# Designing a minibinder against PerR

The target is the peroxide-responsive transcriptional repressor PerR from Rugosimonospora.

Target sequence: MGGGQAHADGDGIAQVLRAAGLTITAPRRAVYRLLFGRERPVGAGEVFDLLRADGSRLGITSVYRVLHSFAGAGLVHVFAGEEQRYRICDPVPHAHLVCEECGRVIERPADTVRQWLSAARHDADFVANVERSDVYGLCGRCRPGSHVGPTPSASTVGDTP

Starting binder sequence: SNSEIRYLYQQFEVVADAYDDFEAEAEENGDANSEEFRRRRRQFERQLEQLWQQLVRLLQEQQ

The predicted pose of the binder on its target:
Amino acid sequence: MGGGQAHADGDGIAQVLRAAGLTITAPRRAVYRLLFGRERPVGAGEVFDLLRADGSRLGITSVYRVLHSFAGAGLVHVFAGEEQRYRICDPVPHAHLVCEECGRVIERPADTVRQWLSAARHDADFVANVERSDVYGLCGRCRPGSHVGPTPSASTVGDTP
Amino acid sequence: SNSEIRYLYQQFEVVADAYDDFEAEAEENGDANSEEFRRRRRQFERQLEQLWQQLVRLLQEQQ
Repeated sequence: MGGGQAHADGDGIAQVLRAAGLTITAPRRAVYRLLFGRERPVGAGEVFDLLRADGSRLGITSVYRVLHSFAGAGLVHVFAGEEQRYRICDPVPHAHLVCEECGRVIERPADTVRQWLSAARHDADFVANVERSDVYGLCGRCRPGSHVGPTPSASTVGDTP
Repeated sequence: SNSEIRYLYQQFEVVADAYDDFEAEAEENGDANSEEFRRRRRQFERQLEQLWQQLVRLLQEQQ
């Protein structure tokens, strides 16, 4: 969690948006403020719901447009699933272990994941994108030790658009 | 094509307007936490997500 998350107040959000090459708009400020400091990724519908609870009149279309612009600018990571979910990410290269049950995200240095990806794709004539290499499964809280753990966990990519 | 993007955006806006109205009606009626509301909400979100993913794919092809 890098310095970008320290810009939750005042014009700190404006500085983050400007540094990302985004024009500063009230919708972008509002969505960024909502996402700031959250460890669990959230979908567009949840962002919309939280904005409404906060008194915002921003429509769902604007929420999608803002999230898309953040993803394109690298301000948020997009997590795969039936609905895409978004989380502000540190710009330092890293990969994610994502709990499919509670949404907990565990960050791992890219180097540890890069070594595995190198081995997995060795003869596949494939260039892996390490920074989009998320691993989906169950965290320790969501997987009590009473049952034999499944050997294969849900793989990333492939089953998302 | 630009016309395909415009068409999908128009379809997205129709569903989004219906979703906004649904949310506003549920809030006014105090039904925002019922299970039926959450189920219908997920249906709207699924439709929006599908349309949005198609839009993003076409927009990326323009880049």

All structures here are predicted, and every binding outcome is computed from their interfaces rather than measured.

## Step 1: E49V

With the starting binder as the reference, what does valine do in place of its Glu49?

Prediction: The predicted effect is negative. The replacement removes a negative charge from binder helix 2, but neither design can be placed reliably on PerR, so contacts cannot explain the result.

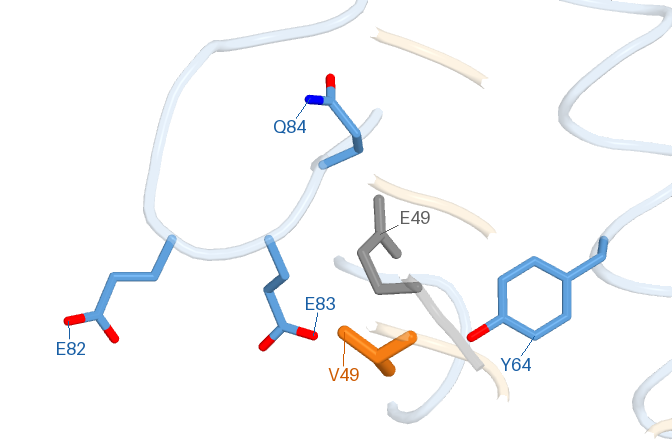
E49V is shown with target Tyr64, Glu82, Glu83 and Gln84, with the old side chain gray, the new one orange and target residues blue. Throughout, dashed lines are the polar contacts of just the one model drawn; the text follows the consensus of the predictions, so the two can differ.

## Step 2: E13N+A16I+D20Q

What if binder helix 1 trades two acids for amides and Ala16 for isoleucine?

Prediction: Predicted binding is weaker. The helix sheds negative charge and adds a branched hydrophobic group. Its position on the target remains uncertain, and no single replacement can be blamed.

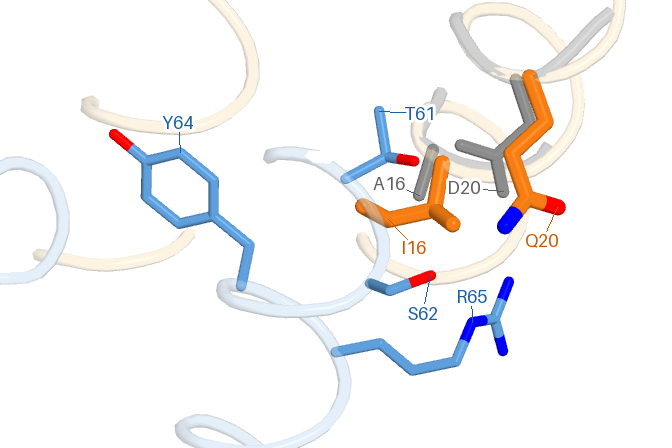
D20Q and A16I appear with target Thr61, Ser62, Tyr64 and Arg65, the old binder overlaid on the new pose.

## Step 3: V56Q

How does glutamine compare with the binder's Val56?

Prediction: Predicted binding is about the same, and the reference stays. Where valine has no dependable placement, the longer, polar Gln56 on helix 2 grazes target His68 and Gln84, apparently too lightly to matter.

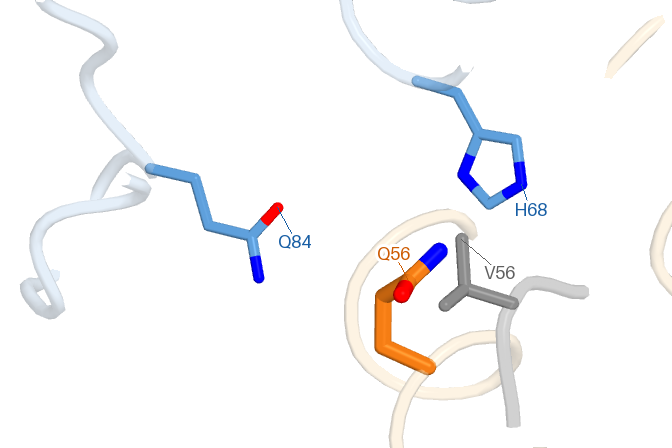
V56Q is shown with target His68 and Gln84.

## Step 4: A16K

What follows when the binder's Ala16 becomes lysine?

Prediction: The result is a predicted loss. A methyl group on helix 1 gives way to a long, positively charged chain. Neither model settles on a binding arrangement, leaving the cause open.

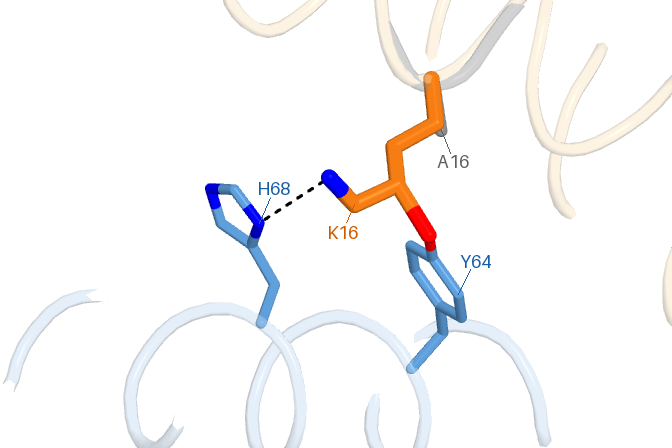
A16K appears with target Tyr64 and His68, the old binder overlaid on the new pose.

## Step 5: Y9N+F12L+R42K

How does the binder fare with Asn9, Leu12 and Lys42?

Prediction: These replacements have a negative predicted effect. Helix 1 gives up two aromatic rings, while helix 2 keeps its charge. Reduced packing surface could matter, but there are no trustworthy contacts to confirm it.

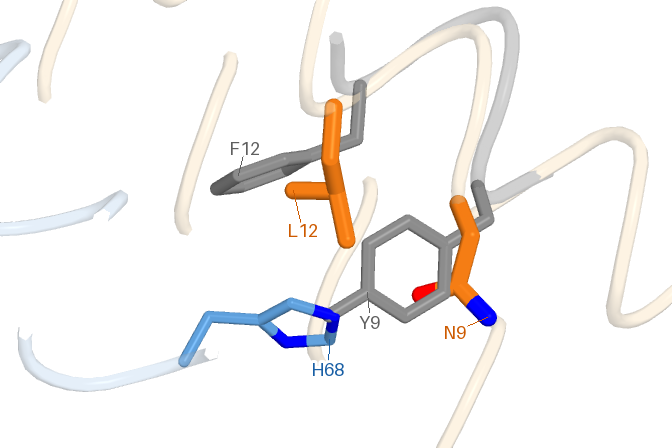
Y9N and F12L appear with target His68, the old binder overlaid on the new pose.

## Step 6: D20P

What does proline do in place of the binder's Asp20?

Prediction: The predicted effect is neutral, so the starting design remains the reference. Proline removes a charge from helix 1 and tends to disturb helices, but how either design meets PerR is unresolved.

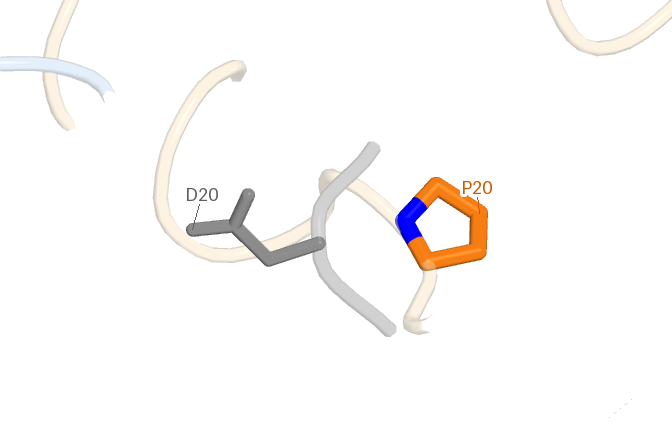
D20P is shown with the old binder overlaid on the new pose and no target residue close enough to draw.

## Step 7: A16E+E23Q+E49K

What if the binder's charges are redistributed through Glu16, Gln23 and Lys49?

Prediction: Predicted binding weakens. An acid moves along helix 1, and a charge reverses on helix 2. Both designs dock too uncertainly to reveal which change matters.

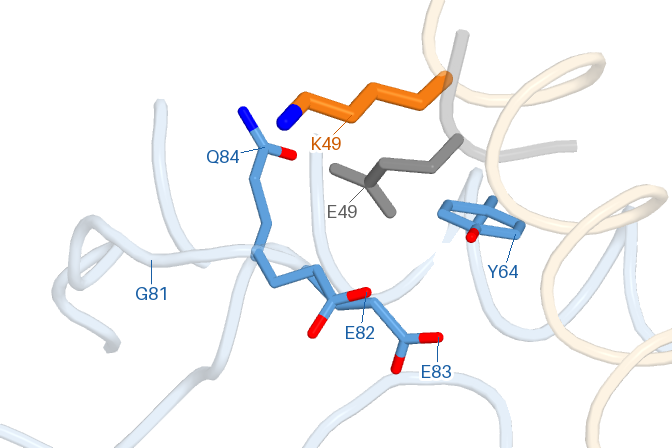
E49K is shown with target Tyr64 and Gly81 through Gln84.

## Step 8: E27Q+V56M

What comes of giving the binder glutamine at 27 and methionine at 56?

Prediction: This is a predicted gain, and both replacements enter the reference. The previously uncertain complex now has a defined arrangement. Binder Met56 on helix 2 rests against target His68, while binder Gln27 on helix 1 only brushes target Arg52.

Flexible, nonpolar methionine plausibly covers the histidine ring better than short valine or the polar glutamine of step 3. The two replacements arrive together, however, so neither earns the credit alone.

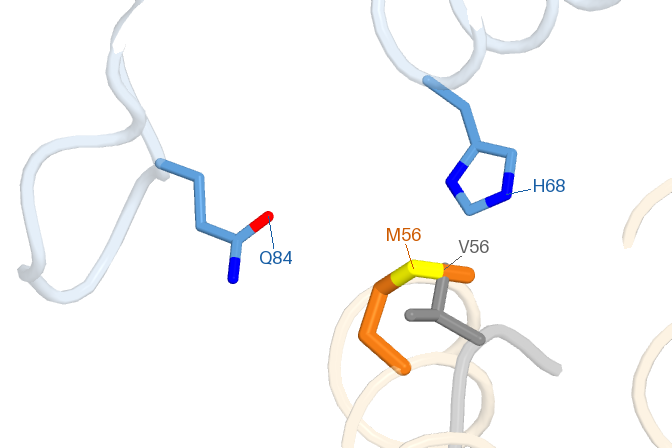
V56M is shown with target His68 and Gln84.

## Step 9: E45Y

How does tyrosine compare with the binder's Glu45?

Prediction: Predicted binding is much stronger, and Tyr45 joins the reference. The old glutamate on helix 2 sits near target Asp49, bringing two negative charges together. Tyrosine instead hydrogen-bonds to that aspartate and packs against target Gly45, Phe48, Asp49 and Ile60. It probably relieves repulsion while covering a partly hydrophobic patch.

Elsewhere, binder Glu23 gains a salt bridge to target Arg52. Binder Tyr19 loses its contact with target Ile60, and binder Asp20 lets go of target Gly59 and the Ile60 backbone.

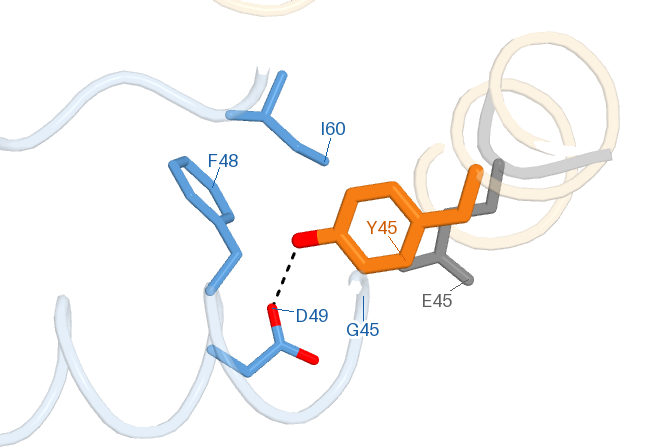
E45Y is shown with target Gly45, Phe48, Asp49 and Ile60.

## Step 10: F12H+Y19F+R38T

What happens with His12, Phe19 and Thr38 in the binder?

Prediction: A large predicted loss follows. On binder helix 1, His12 keeps phenylalanine's packing against target Thr61 and Tyr64 and adds a hydrogen bond to that threonine. Binder Phe19 retains contact with target Phe48 and also reaches Ile60. Position 38 on helix 2 has no lasting target contact in either form.

These contacts do not explain the loss. One possibility is that the smaller, more polar histidine suits this surface less well.

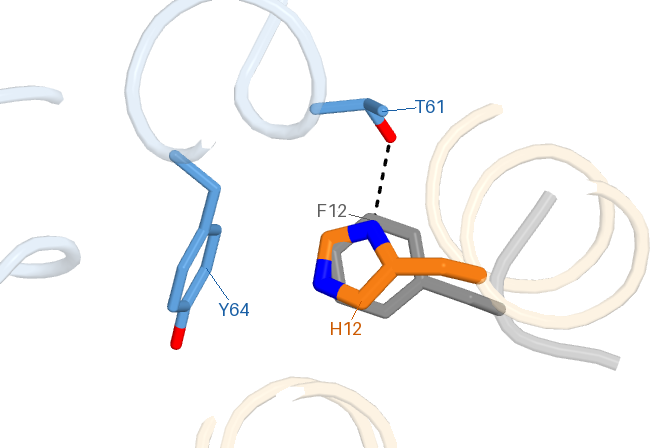
F12H is shown with target Thr61 and Tyr64.

## Step 11: E13Q+Q53K

What if the binder's Glu13 becomes glutamine and its Gln53 becomes lysine?

Prediction: Predicted binding is essentially unchanged, and neither replacement is kept. Binder position 13 exchanges a salt bridge with target Arg65 for a hydrogen bond to target Thr61, which may compensate. On helix 2, Lys53 does what glutamine does, hydrogen-bonding to the backbone of target Gly81 and Glu82 and lying against Gln84.

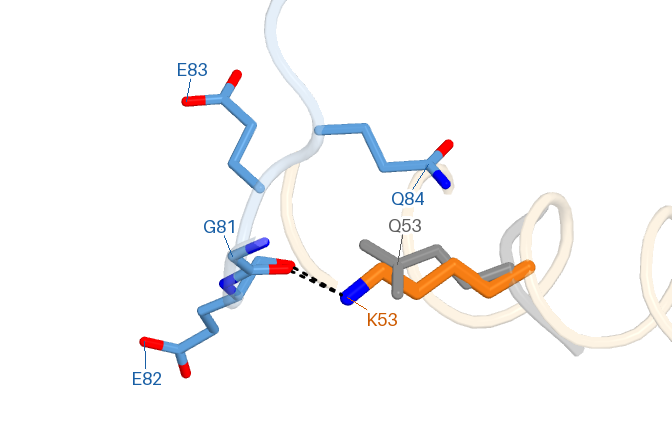
Q53K is shown with target Gly81, Glu82, Glu83 and Gln84.

## Step 12: R38S+Y45H+E49I

How do Ser38, His45 and Ile49 perform on binder helix 2?

Prediction: The predicted effect is strongly negative. Binder His45 still hydrogen-bonds to target Asp49, but its packing shrinks to target Gly45 alone. Binder Ile49 stays against target Glu83 yet cannot make glutamate's hydrogen bonds to target Tyr64 and the Gln84 backbone. Binder position 38 remains unengaged.

Lost ring coverage and lost hydrogen bonds may both contribute, despite new packing by binder Tyr19, Glu23 and Leu48.

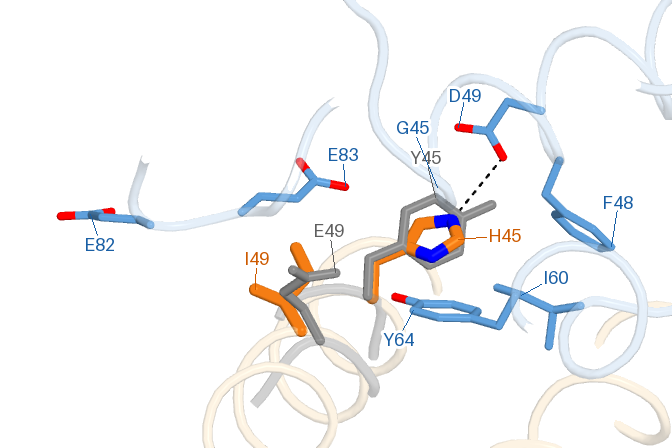
Y45H and E49I appear with target Gly45, Phe48, Asp49, Ile60, Tyr64, Glu82 and Glu83.

## Step 13: D20P+R41E+E49S

What do Pro20, Glu41 and Ser49 do to the binder?

Prediction: Predicted binding is far weaker. On binder helix 2, Arg41 forms a salt bridge with target Asp49, whereas Glu41 puts a like charge there and probably repels it. Binder Ser49 keeps the bond to the target's Gln84 backbone, but now bonds to target Tyr64 through its own backbone. Binder Pro20 gives up a faint contact with target Arg52.

A new salt bridge from binder Arg46 to target Glu82 does not offset the combined changes.

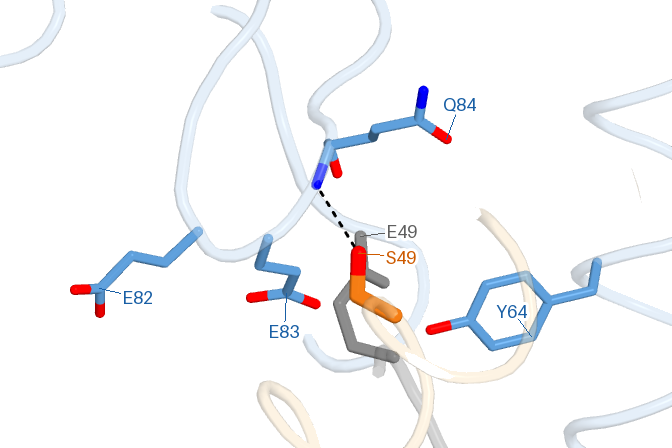
E49S is shown with target Tyr64, Glu82, Glu83 and Gln84.

## Step 14: E49L+W52Y

What results from leucine at binder position 49 and tyrosine at 52?

Prediction: The pair brings a large predicted loss. In the reference, binder Glu49 hydrogen-bonds to target Tyr64 and Gln84, while binder Trp52, a helical turn away, lies against target Tyr64 and His68. The variant has no reliable placement. Removing a polar anchor while shrinking the neighboring ring may undermine this whole patch.

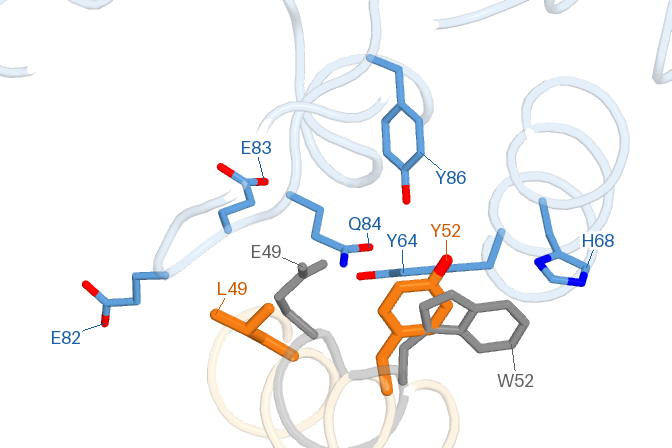
W52Y and E49L appear with target Tyr64, His68, Glu82 through Gln84 and Tyr86, the variant overlaid on the reference pose.

## Step 15: F12W+E49R

How does the binder respond to tryptophan at 12 with arginine at 49?

Prediction: The predicted effect is sharply negative, and the step 9 design remains the reference. Binder Trp12 contacts target Thr61 and Tyr64, as phenylalanine does. Binder Arg49 lies against target Glu83 but loses the hydrogen bonds to target Tyr64 and Gln84, although binder Trp52 gains one to Gln84.

A positive charge beside target Glu83 looks attractive, yet glutamate's hydrogen bonds may be worth more. This step does not separate the two replacements.

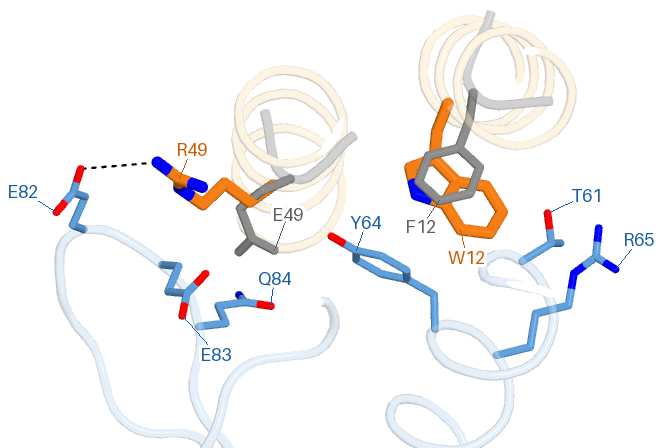
E49R and F12W appear with target Thr61, Tyr64, Arg65 and Glu82 through Gln84.

## Step 16: F12W+A16G+R41K

What about tryptophan at binder position 12 alongside Gly16 and Lys41?

Prediction: The predicted effect is positive, and all three replacements pass into the reference. Binder Trp12 extends the packing from target Thr61 and Tyr64 to Arg65. Binder Gly16, like alanine, only skims target Ile60 and Thr61, and binder Lys41 preserves the salt bridge to target Asp49.

Binder Tyr19 and Asp20 recover their contacts around target Gly59 and Ile60. Meanwhile, binder Glu23 loses its bridge to target Arg52, and binder Tyr45 loses its packing with target Phe48 and its bond to Asp49. A larger ring beside a smaller neighbor may let helix 1 settle differently, though no replacement is isolated. The gain also suggests that Arg49 is the main liability in step 15.

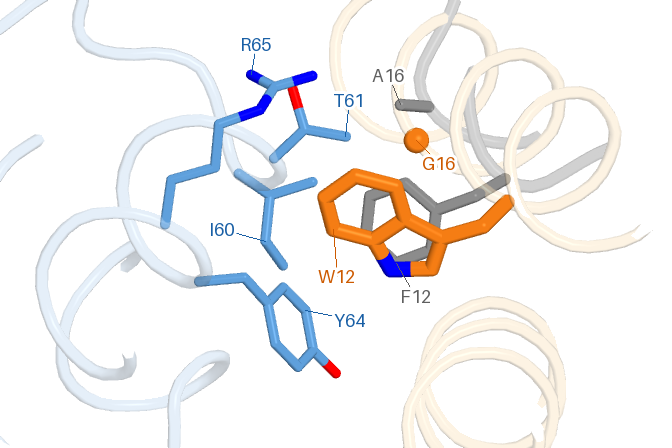
F12W and A16G appear with target Ile60, Thr61, Tyr64 and Arg65.

## Step 17: D17Q

What does glutamine do in place of the binder's Asp17?

Prediction: Predicted binding holds level, and the reference stays. Neither side chain at this helix 1 position engages PerR consistently. Binder Tyr45 loses contact with target Ile60 while binder Glu23 leaves the like-charged target Asp49, changes that may cancel.

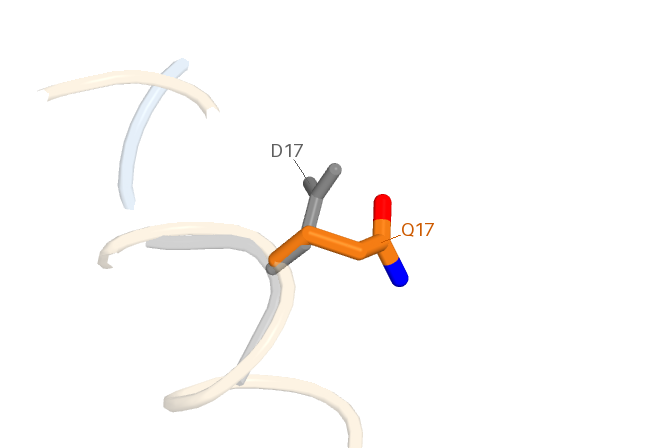
D17Q is shown with no target residue close enough to draw.

## Step 18: L48A

How does alanine compare with the binder's Leu48?

Prediction: There is no clear predicted gain or loss, so leucine is retained. From helix 2 it nestles against target Ile60 and Tyr64, whereas alanine scarcely reaches that tyrosine. The packing may be dispensable, or offset by a new hydrogen bond from the binder's Glu49 backbone to target Tyr64.

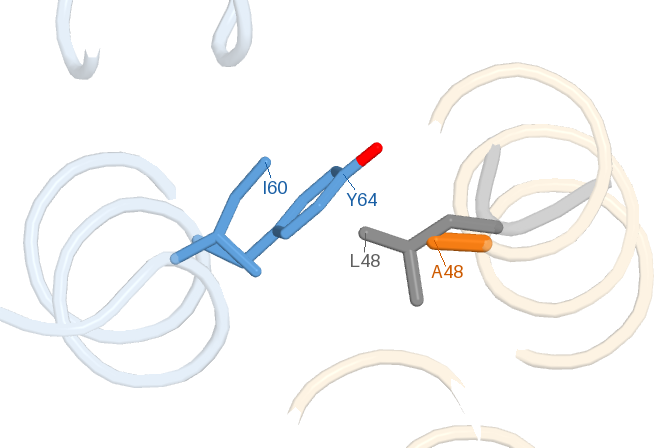
L48A is shown with target Ile60 and Tyr64.

## Step 19: W12Y+E13R+Q53R

What if the binder takes tyrosine at 12 and arginines at 13 and 53?

Prediction: Predicted binding becomes much weaker, and the replacements are dropped. In the reference, binder Trp12 covers target Thr61, Tyr64 and Arg65, binder Glu13 pairs with that arginine, and binder Gln53 bonds to the target's Gly81 and Glu82 backbone.

The variant cannot be positioned with confidence. A smaller ring, repulsion from target Arg65 and crowding at the loop are all possible causes.

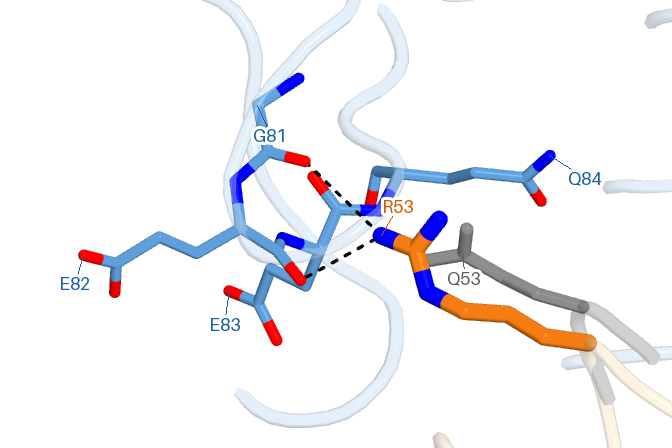
Q53R is shown with target Gly81, Glu82, Glu83 and Gln84.

## The final design: F12W+A16G+E27Q+R41K+E45Y+V56M

The best design is the reference from step 16, which also carries the replacements of steps 8 and 9. Its interface is confidently modelled, and its predicted binding is far stronger than the starting binder's.

Final binder sequence: SNSEIRYLYQQWEVVGDAYDDFEAEAQENGDANSEEFRRRKRQFYRQLEQLWQQLMRLLQEQQ

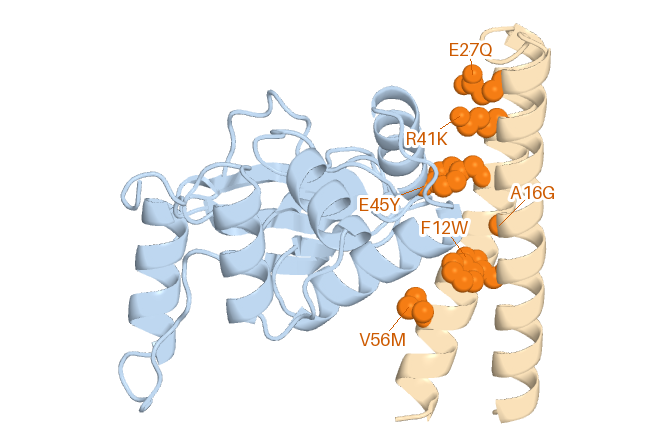
The whole final complex shows the target in pale blue, the binder in pale orange and the side chains that differ from the start as orange spheres.

## What does PerR want from a binder?

On binder helix 2, the predictions most clearly favor tyrosine over glutamate at 45. In the final model, this tyrosine packs against target Ala44, Gly45, Ile60 and Glu83, hydrogen-bonding to Glu83 and the backbone of the first two. They also favor a positive residue at binder position 41, facing target Asp49, and glutamate at binder position 49, bonding to target Tyr64 and the Gln84 backbone. Binder Trp52 and Met56 supply large hydrophobic groups around target His68, while glutamine or lysine at 53 donates hydrogen bonds to the target's loop backbone.

On binder helix 1, the favored design combines a large aromatic at 12 with glycine at 16. Binder Tyr9 and Glu13 make polar contacts with target Arg65, binder Tyr19 covers target Phe48 and Ile60, and binder Asp20 bonds to the target's Ile60 backbone. Binder positions 17 and 48 appear tolerant of the replacements tried.

The predictions argue against acids at binder positions 41 and 45, smaller or more polar substitutes for the rings at 12, 45 and 52, and replacing binder Glu49. Much of that evidence comes from combined replacements, but every step that removes Glu49 ends in a predicted loss.